User: The target is a bacterial DUF2325 domain-containing protein, possibly just one domain of it: MSVVIVGGNDRMAGRYKDICSSYKCKSKVFTQMPADFENKIGKPDLVIVFTGTCSHKMLGGVKKHTEKSGTPVRHLHSSSASALKNLLSEYRS

The starting binder is this nanobody: QVKLQESGGGLVQPGGSLRLSCASSVPVSKLLQMGWYRQAPGKQRELVAGITRLGRTFYADSVKGRFTISRDDAKNTVFLQMNSLTTEDTAVYYCNALVLGSSPLSQYWGQGTQVTVSS

Backbone model:
């Protein structure tokens, strides 16, 4: 399963990738809005948005891209490792 | 292959209620997630509500507190209870299911059921 994580703390980016790997997920992590953000989201299986640490511009970009592509999106207000683990446990086989 | 069949749509006055049903051809307890989306004329399809395999629910802000998603594993059915309806809720409502094991995840859609809120 491939996931894109949007938001969160810059210092946690590596930990988010490790958590995803422990759930057998390939991941891209965007803690800040890069150039060409919508194209860089691509076509993952799931987009996870940390709404408490995500800018309005990033939220808008995710919404536009995922509404067009049909990609599932989940919102989490907390950007903690626990919150991510709990969510990913719902999508494991 | 997952087949989804919606029912329960119709015409209702503002302030009224409707309950949508989505029957699944496979056990709903084995699906990764089920949900309801809606599409009004000239607009993009939007998420309304979802329920995960483990029973966690989530909602669009526009329906929170008014709509309730639930699941009956014995009937292989997911429900959307819609209360306090307004004309802004008028749309075709689609049932959706996510299945693990494909890349990307496989999504399955029902044919949709029309909900019309009109005075």
């Amino acid at each position: 399963m491939s996931v894109v994580i949007v938001g969160g703390n810059d210092r946690m980016a590596g930990r988010y990738k490790d958590i995803c790997s422990s759930y057998k997920c390939k991941s891209k992590v965007f803690t800040q809005m890069p150039a060409d953000f919508e194209n860089k989201i691509g076509k993952p299986d799931l987009v996870i948005v940390f709404t408490g640490t995500c800018s309005h511009k990033m939220l808008g970009g995710v919404k536009k891209h995922t509404e067009k592509s049909g990609t599932p999106v989940r919102h989490l207000h907390s950007s903690s490792a626990s919150a991510l683990k709990n969510l990913l446990s719902e999508y494991r086989s | 292959q997952v087949k989804l069949q919606e029912s329960g749509g119709g015409l209702v006055q503002p302030g009224g209620s409707l309950r949508l049903s989505c029957a699944s051809s496979v056990p709903v307890s084995k699906l990764l997630q089920m949900g309801w989306y809606r599409q009004a004329p000239g607009k993009q399809r939007e998420l309304v509500a979802g329920i995960t395999r483990l029973g966690r629910t989530f909602y669009a802000d526009s329906v929170k507190g008014r709509f309730t998603i639930s699941r009956d594993d014995a009937k292989n059915t997911v429900f959307l209870q819609m209360n306090s309806l307004t004309t802004e809720d008028t749309a075709v409502y689609y049932c959706n299911a996510l299945v693990l094991g494909s890349s990307p995840l496989s999504q399955y859609w029902g044919q949709g059921t029309q909900v019309t809120v009109s005075s």

How does it sit on the target?

Advisor: The structures and binding outcomes here are all computed, not measured in a lab. Numbering is sequential along each chain, with no antibody scheme.

The binder's CDR1 meets target Y91 through L32 and Q33, while CDR2 holds target E90 through T52 and R56 and rests F58 on target R74. CDR3 reaches target M1, D45, G70, P72 and S93, and framework Q44 leans on target E67. This design is the first reference, meaning the best so far.

User: Binder L54 grazes target S89 and E90, and binder L98 rests on target P72. With L to F at both positions, is the predicted complex more or less stable?

Advisor: Much less stable. No reliable pose emerges, so the new contacts are unknown. The rings may be too bulky, but neither swap can be blamed alone.

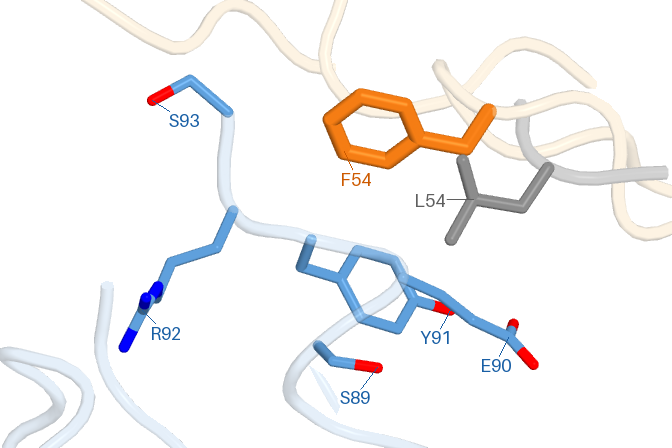
L to F at position 54 near target S89 through S93, with the old side chain gray, the new one orange and target residues blue. The close-ups each come from a single predicted structure, whose polar contacts are dashed; only those that persist from model to model count as bonds in the text.

User: Binder L105 lies against target M1 and D45, and its backbone hydrogen-bonds to D45. Does L to R at position 105 leave predicted binding increased, decreased or unchanged?

Advisor: Sharply decreased, with no dependable placement. Although an acid is nearby, this spot probably needs nonpolar packing more than a positive charge.

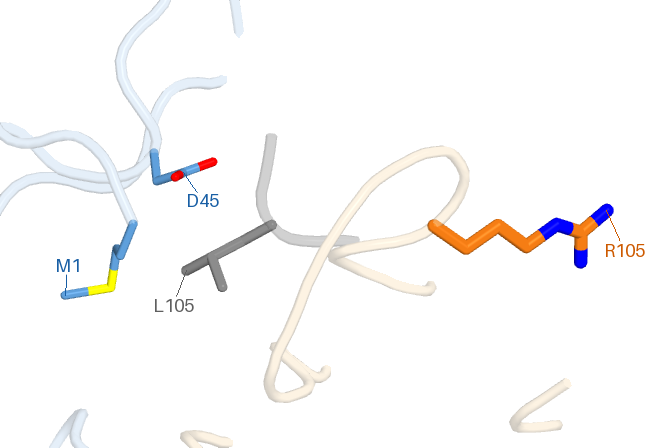
L to R at position 105, laid onto the earlier pose, with target M1 and D45.

User: Binder Q33 hydrogen-bonds to target Y91, and binder L100 touches target S93. Rate Q to M at position 33 with L to R at position 100: helps, hurts or neutral?

Advisor: It hurts predicted binding badly, and the pose becomes uncertain. Methionine lacks glutamine's hydrogen-bonding amide, which may matter, though the arginine could also be responsible.

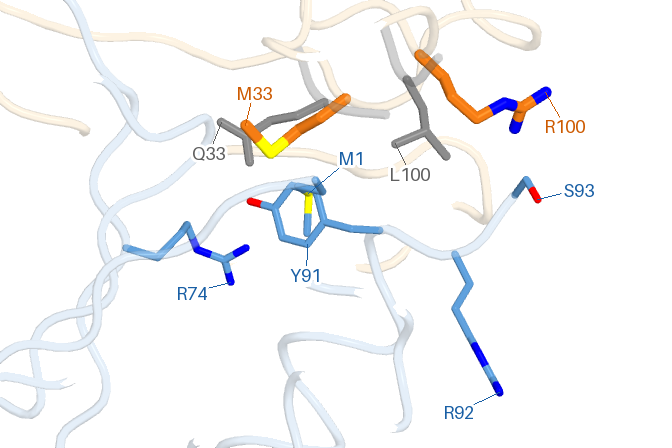
Q to M at position 33 and L to R at position 100, with target M1, R74, Y91, R92 and S93.

User: Binder P104 only brushes target D45. After P to R at position 104, how well does the nanobody bind?

Advisor: Probably better than before, by prediction, and this becomes the reference. R104 lies against target D45 and forms a salt bridge, the likely source of the gain. Elsewhere, binder L100 shifts from target S93 to R92, binder R53 loses its hydrogen bond to the target R92 backbone, and binder E46 comes near the like-charged target E67.

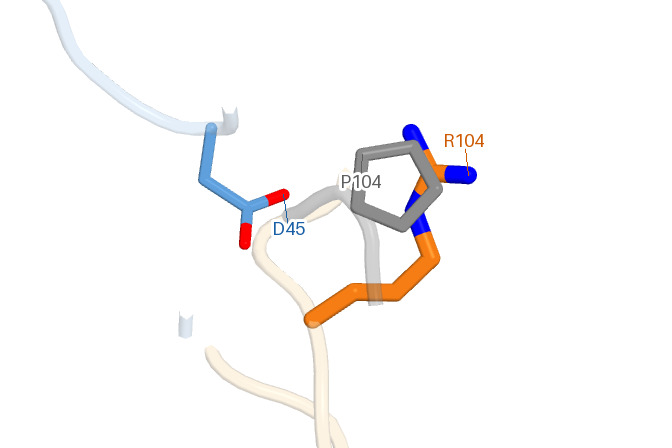
P to R at position 104 beside target D45, with the old binder laid onto the new pose.

User: Binder F58 rests on target R74. How does F to W at position 58 stack up against the reference?

Advisor: Far behind it in predicted binding. W58 still sits against target R74, so the contacts do not explain the drop.

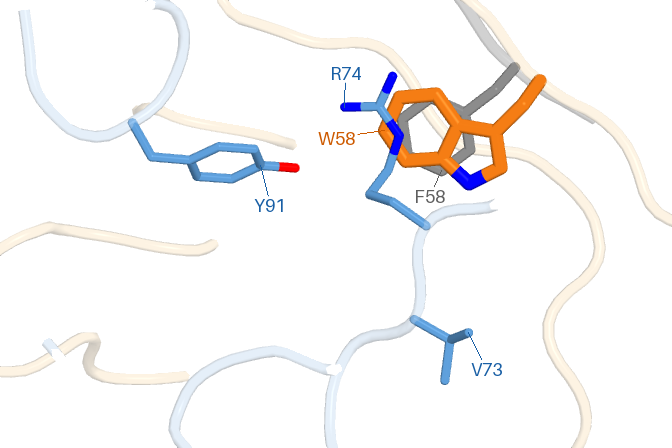
F to W at position 58, with target V73, R74 and Y91.

User: Binder F58 and L98 cover target R74 and P72, respectively. If F to M at position 58 and L to A at position 98 go in, is the complex more or less stable?

Advisor: Much less stable as modelled, with no trustworthy pose. Losing a ring and shortening a leucine plausibly weakens packing, but the two effects cannot be separated.

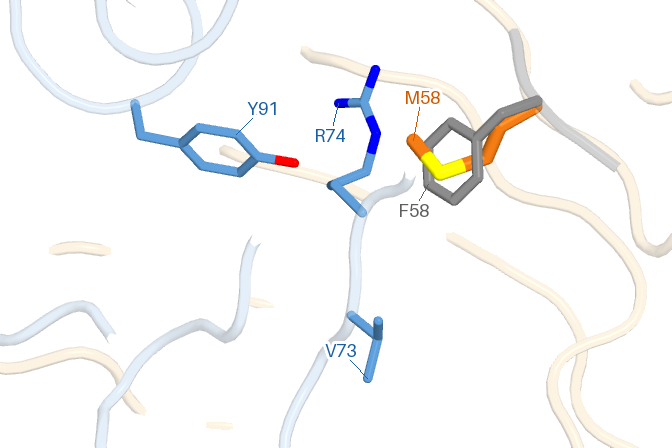
F to M at position 58, laid onto the earlier pose, with target V73, R74 and Y91.

User: Binder L32 leans on target Y91. Classify the effect of L to N at position 32 on binding.

Advisor: Predicted binding is increased, so N32 joins R104 in the reference. The asparagine keeps touching target Y91 and adds hydrogen bonds to the backbone of target E90 and Y91. Binder L105 now reaches Y91 too. A small amide probably suits this spot because it can bond to exposed backbone, as a leucine side chain cannot.

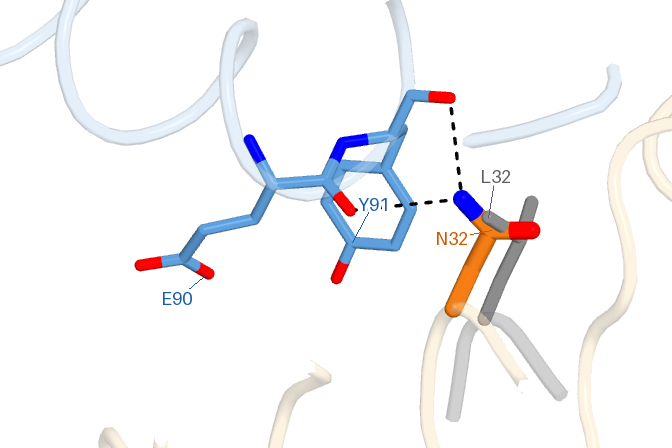
L to N at position 32, with target E90 and Y91.

User: Binder Q107 hydrogen-bonds to the target G70 backbone and touches target P72. Does Q to Y at position 107 help, hurt or do neither?

Advisor: It hurts greatly in the prediction. Y107 still touches target P72, but bonds to the backbone of target D45 instead. Glutamine's reach and its link to G70 seem hard to replace with a large ring.

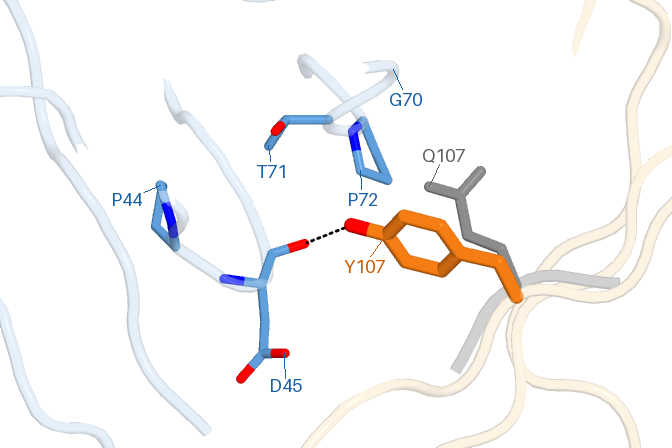
Q to Y at position 107, with target P44, D45, G70, T71 and P72.

User: Binder T52 touches and hydrogen-bonds to target E90, while binder L98 sits on target P72. After T to I at position 52 and L to V at position 98, how well does it bind?

Advisor: It is expected to bind far less well, and its placement is unresolved. Isoleucine has no hydroxyl for E90 and valine has less reach toward P72, so either could contribute.

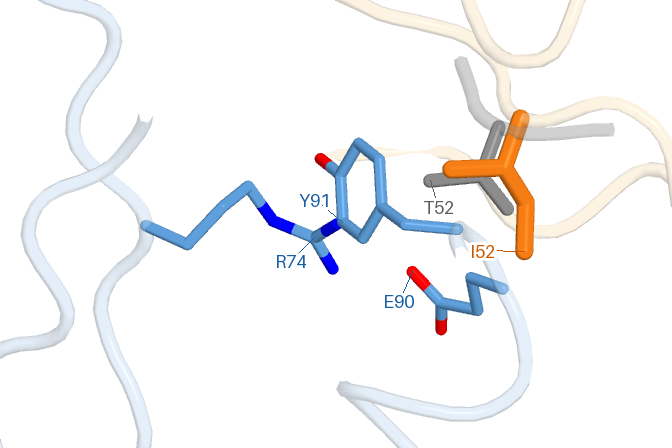
T to I at position 52, with target R74, E90 and Y91.

User: Binder F58 still lies on target R74. With binder N32 now present, how does F to W at position 58 compare with the reference?

Advisor: Roughly level in predicted binding, so F58 stays. W58 again keeps the R74 contact. The same swap is costly in the L32 design, so its effect may depend on the surrounding sequence, but it brings no gain in either setting.

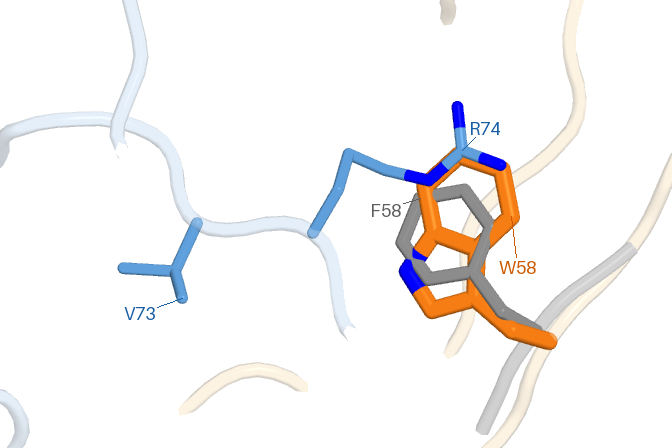
F to W at position 58, with target V73 and R74.

User: At that same contact with target R74, does F to M at position 58 make the complex more or less stable?

Advisor: Less stable, as computed. M58 still touches R74, but a flexible chain may cover arginine's flat, charged end less well than a phenyl ring does.

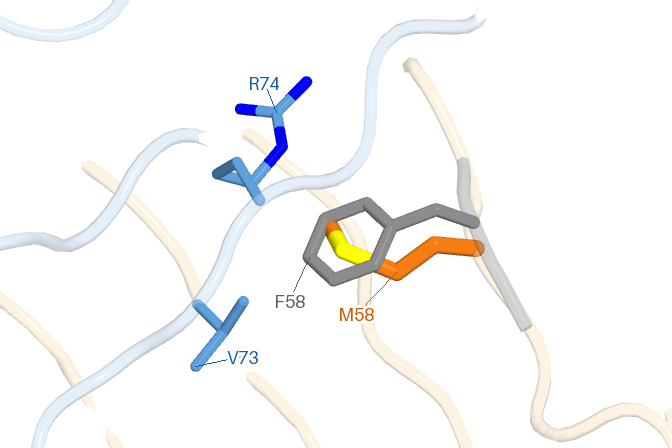
F to M at position 58, with target V73 and R74.

User: Binder L54 now rests against target E90, and binder L98 against target P72. Is binding increased, decreased or unchanged by L to V at both positions?

Advisor: Decreased, in the prediction. V54 only skims target E90, and V98 only skims target P72 and Y91. The shorter side chains apparently loosen the fit, though each one's share is unknown.

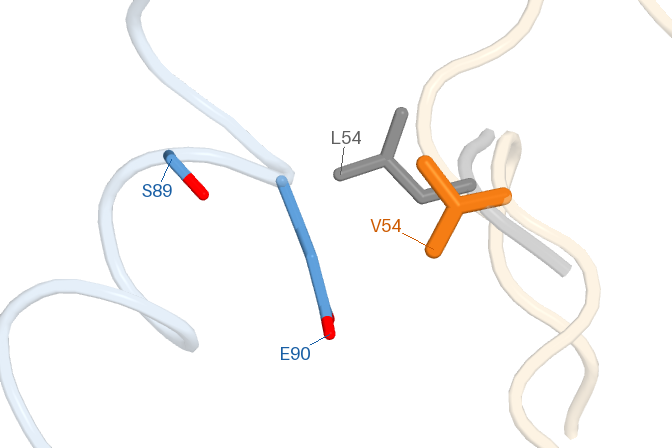
L to V at position 54, with target S89 and E90.

User: Binder L100 touches target M1 and R92, and binder R104 pairs with target D45. Rate L to E at position 100 together with R to F at position 104.

Advisor: It hurts predicted binding severely. The binder takes a different pose, with E100 forming a salt bridge to target K24 and F104 against target K26. These contacts seem a poor trade for the earlier arrangement and its D45 salt bridge.

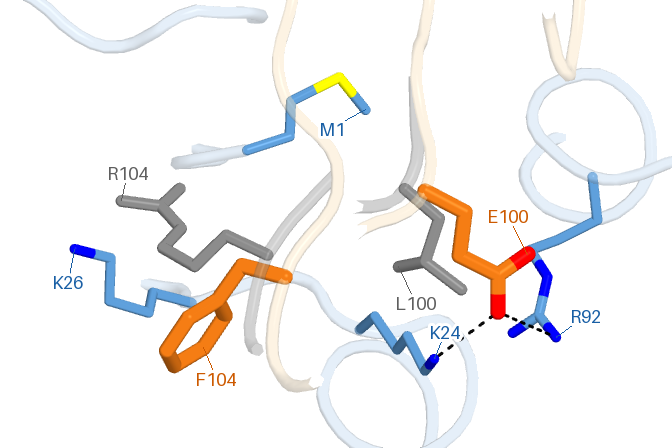
L to E at position 100 and R to F at position 104, with target M1, K24, K26 and R92 and the old binder laid onto the new pose.

User: Binder T52 hydrogen-bonds to target E90, and binder S103 bonds backbone to backbone with target M1. After T to N at position 52 and S to N at position 103, how well does it bind?

Advisor: Probably far less well, going by the prediction. Both asparagines keep those bonds, but binder L54 loses its packing against target E90. That suggests a disturbed CDR2 fit, yet hardly explains so large a drop.

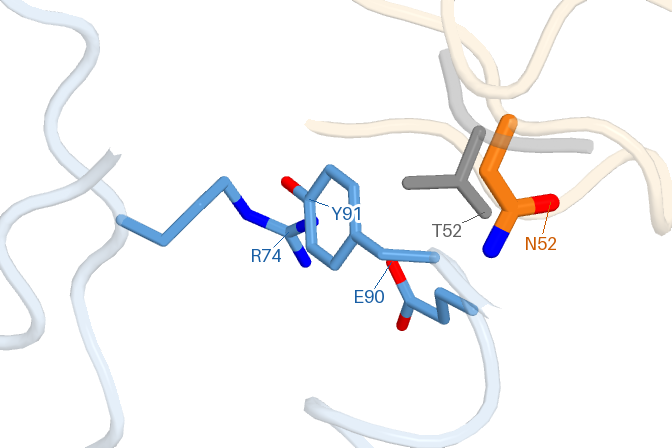
T to N at position 52, with target R74, E90 and Y91.

User: Binder R53 now hydrogen-bonds to the target S89 backbone, and binder R104 has its salt bridge to target D45. How does R to D at position 53 with R to H at position 104 stack up?

Advisor: Far behind the reference in predicted binding, with no clear pose. Histidine, mostly uncharged, is probably a weaker partner for D45, and aspartate may be repelled by target E90.

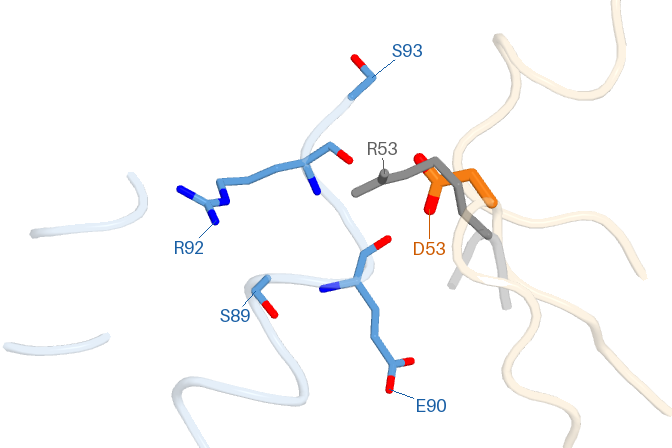
R to D at position 53, with target S89, E90, R92 and S93.

User: Binder V28, in CDR1, makes no lasting contact with the target. With V to I at position 28, is the complex more or less stable?

Advisor: About equally stable as modelled, so V28 stays. I28 has no consistent target contact either, which is presumably why the extra carbon matters little.

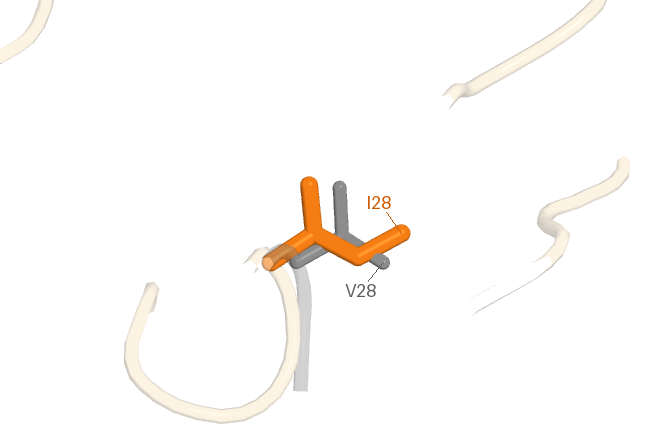
V to I at position 28, with no target residue close enough to draw.

User: Binder S103 has its backbone bond to target M1, and binder L105 nestles against target M1, D45 and Y91. Classify S to Y at position 103 with L to F at position 105.

Advisor: Predicted binding is decreased. Both new residues keep the old contacts, but binder N32 no longer packs against target Y91. One or both rings may nudge the neighboring CDR1 out of place.

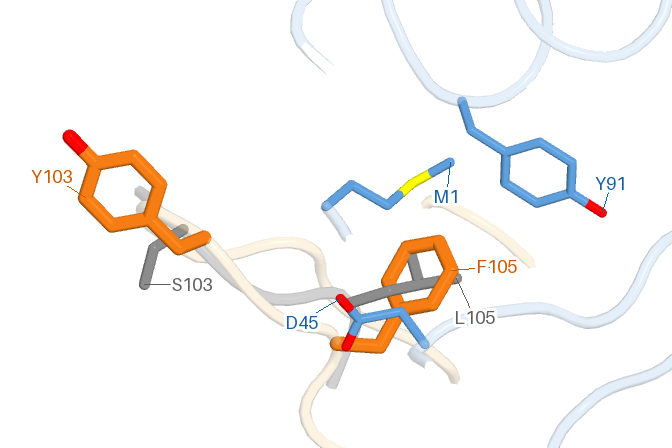
S to Y at position 103 and L to F at position 105, with target M1, D45 and Y91.

User: Binder R53 bonds to the backbone of target S89, and binder S103 to that of target M1. Rate R to K at position 53 with S to G at position 103.

Advisor: It helps predicted binding, and both swaps enter the reference. K53 merely brushes target R92, while G103 keeps the M1 bond. Binder R56 gains a hydrogen bond to the target N86 backbone, binder L100 regains target S93, and binder N32 trades its bond to the target Y91 backbone for one to R92. Glycine's flexibility or lysine's smaller tip may let the loops settle, but neither swap is tested alone.

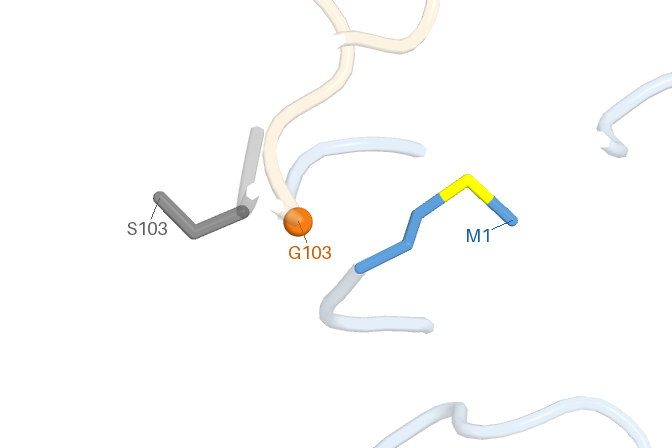
S to G at position 103, with target M1.

User: Which design is best overall?

Advisor: The one combining L to N at position 32, R to K at position 53, S to G at position 103 and P to R at position 104. It is predicted to bind far better than the start, with a confidently modelled interface.

Its sequence is: QVKLQESGGGLVQPGGSLRLSCASSVPVSKLNQMGWYRQAPGKQRELVAGITKLGRTFYADSVKGRFTISRDDAKNTVFLQMNSLTTEDTAVYYCNALVLGSGRLSQYWGQGTQVTVSS

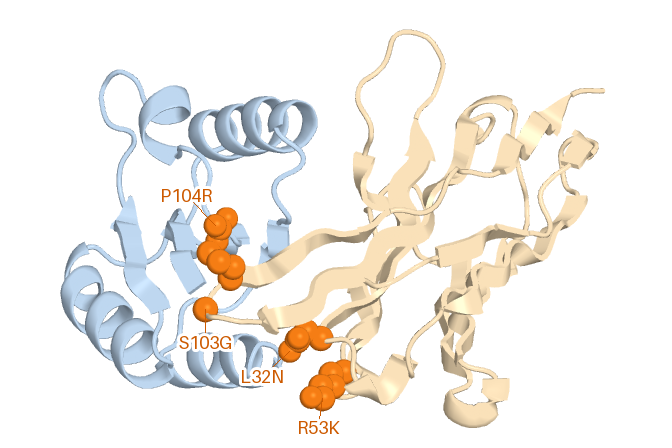
The whole final complex, with the target pale blue, the binder pale orange and side chains that differ from the start as orange spheres.

User: What does this target want from a binder?

Advisor: The predictions most clearly favor arginine at binder position 104 to pair with target D45, and asparagine at 32 to bond with the backbone around target Y91. Single swaps also support keeping binder L105 against target M1, D45 and Y91, binder Q107 at target G70 and P72, and the ring of binder F58 on target R74.

Paired swaps suggest, less firmly, glutamine at binder position 33 for target Y91, threonine at 52 for target E90, leucines at 54, 98 and 100 for packing, and lysine at 53 together with glycine at 103. Binder R56 forms a salt bridge to target E90 but is never varied.

The predictions disfavor arginine at 105, tyrosine at 107 and methionine at 58, along with combinations that remove the positive charge at 104 or that shorten, enlarge or charge the interface leucines.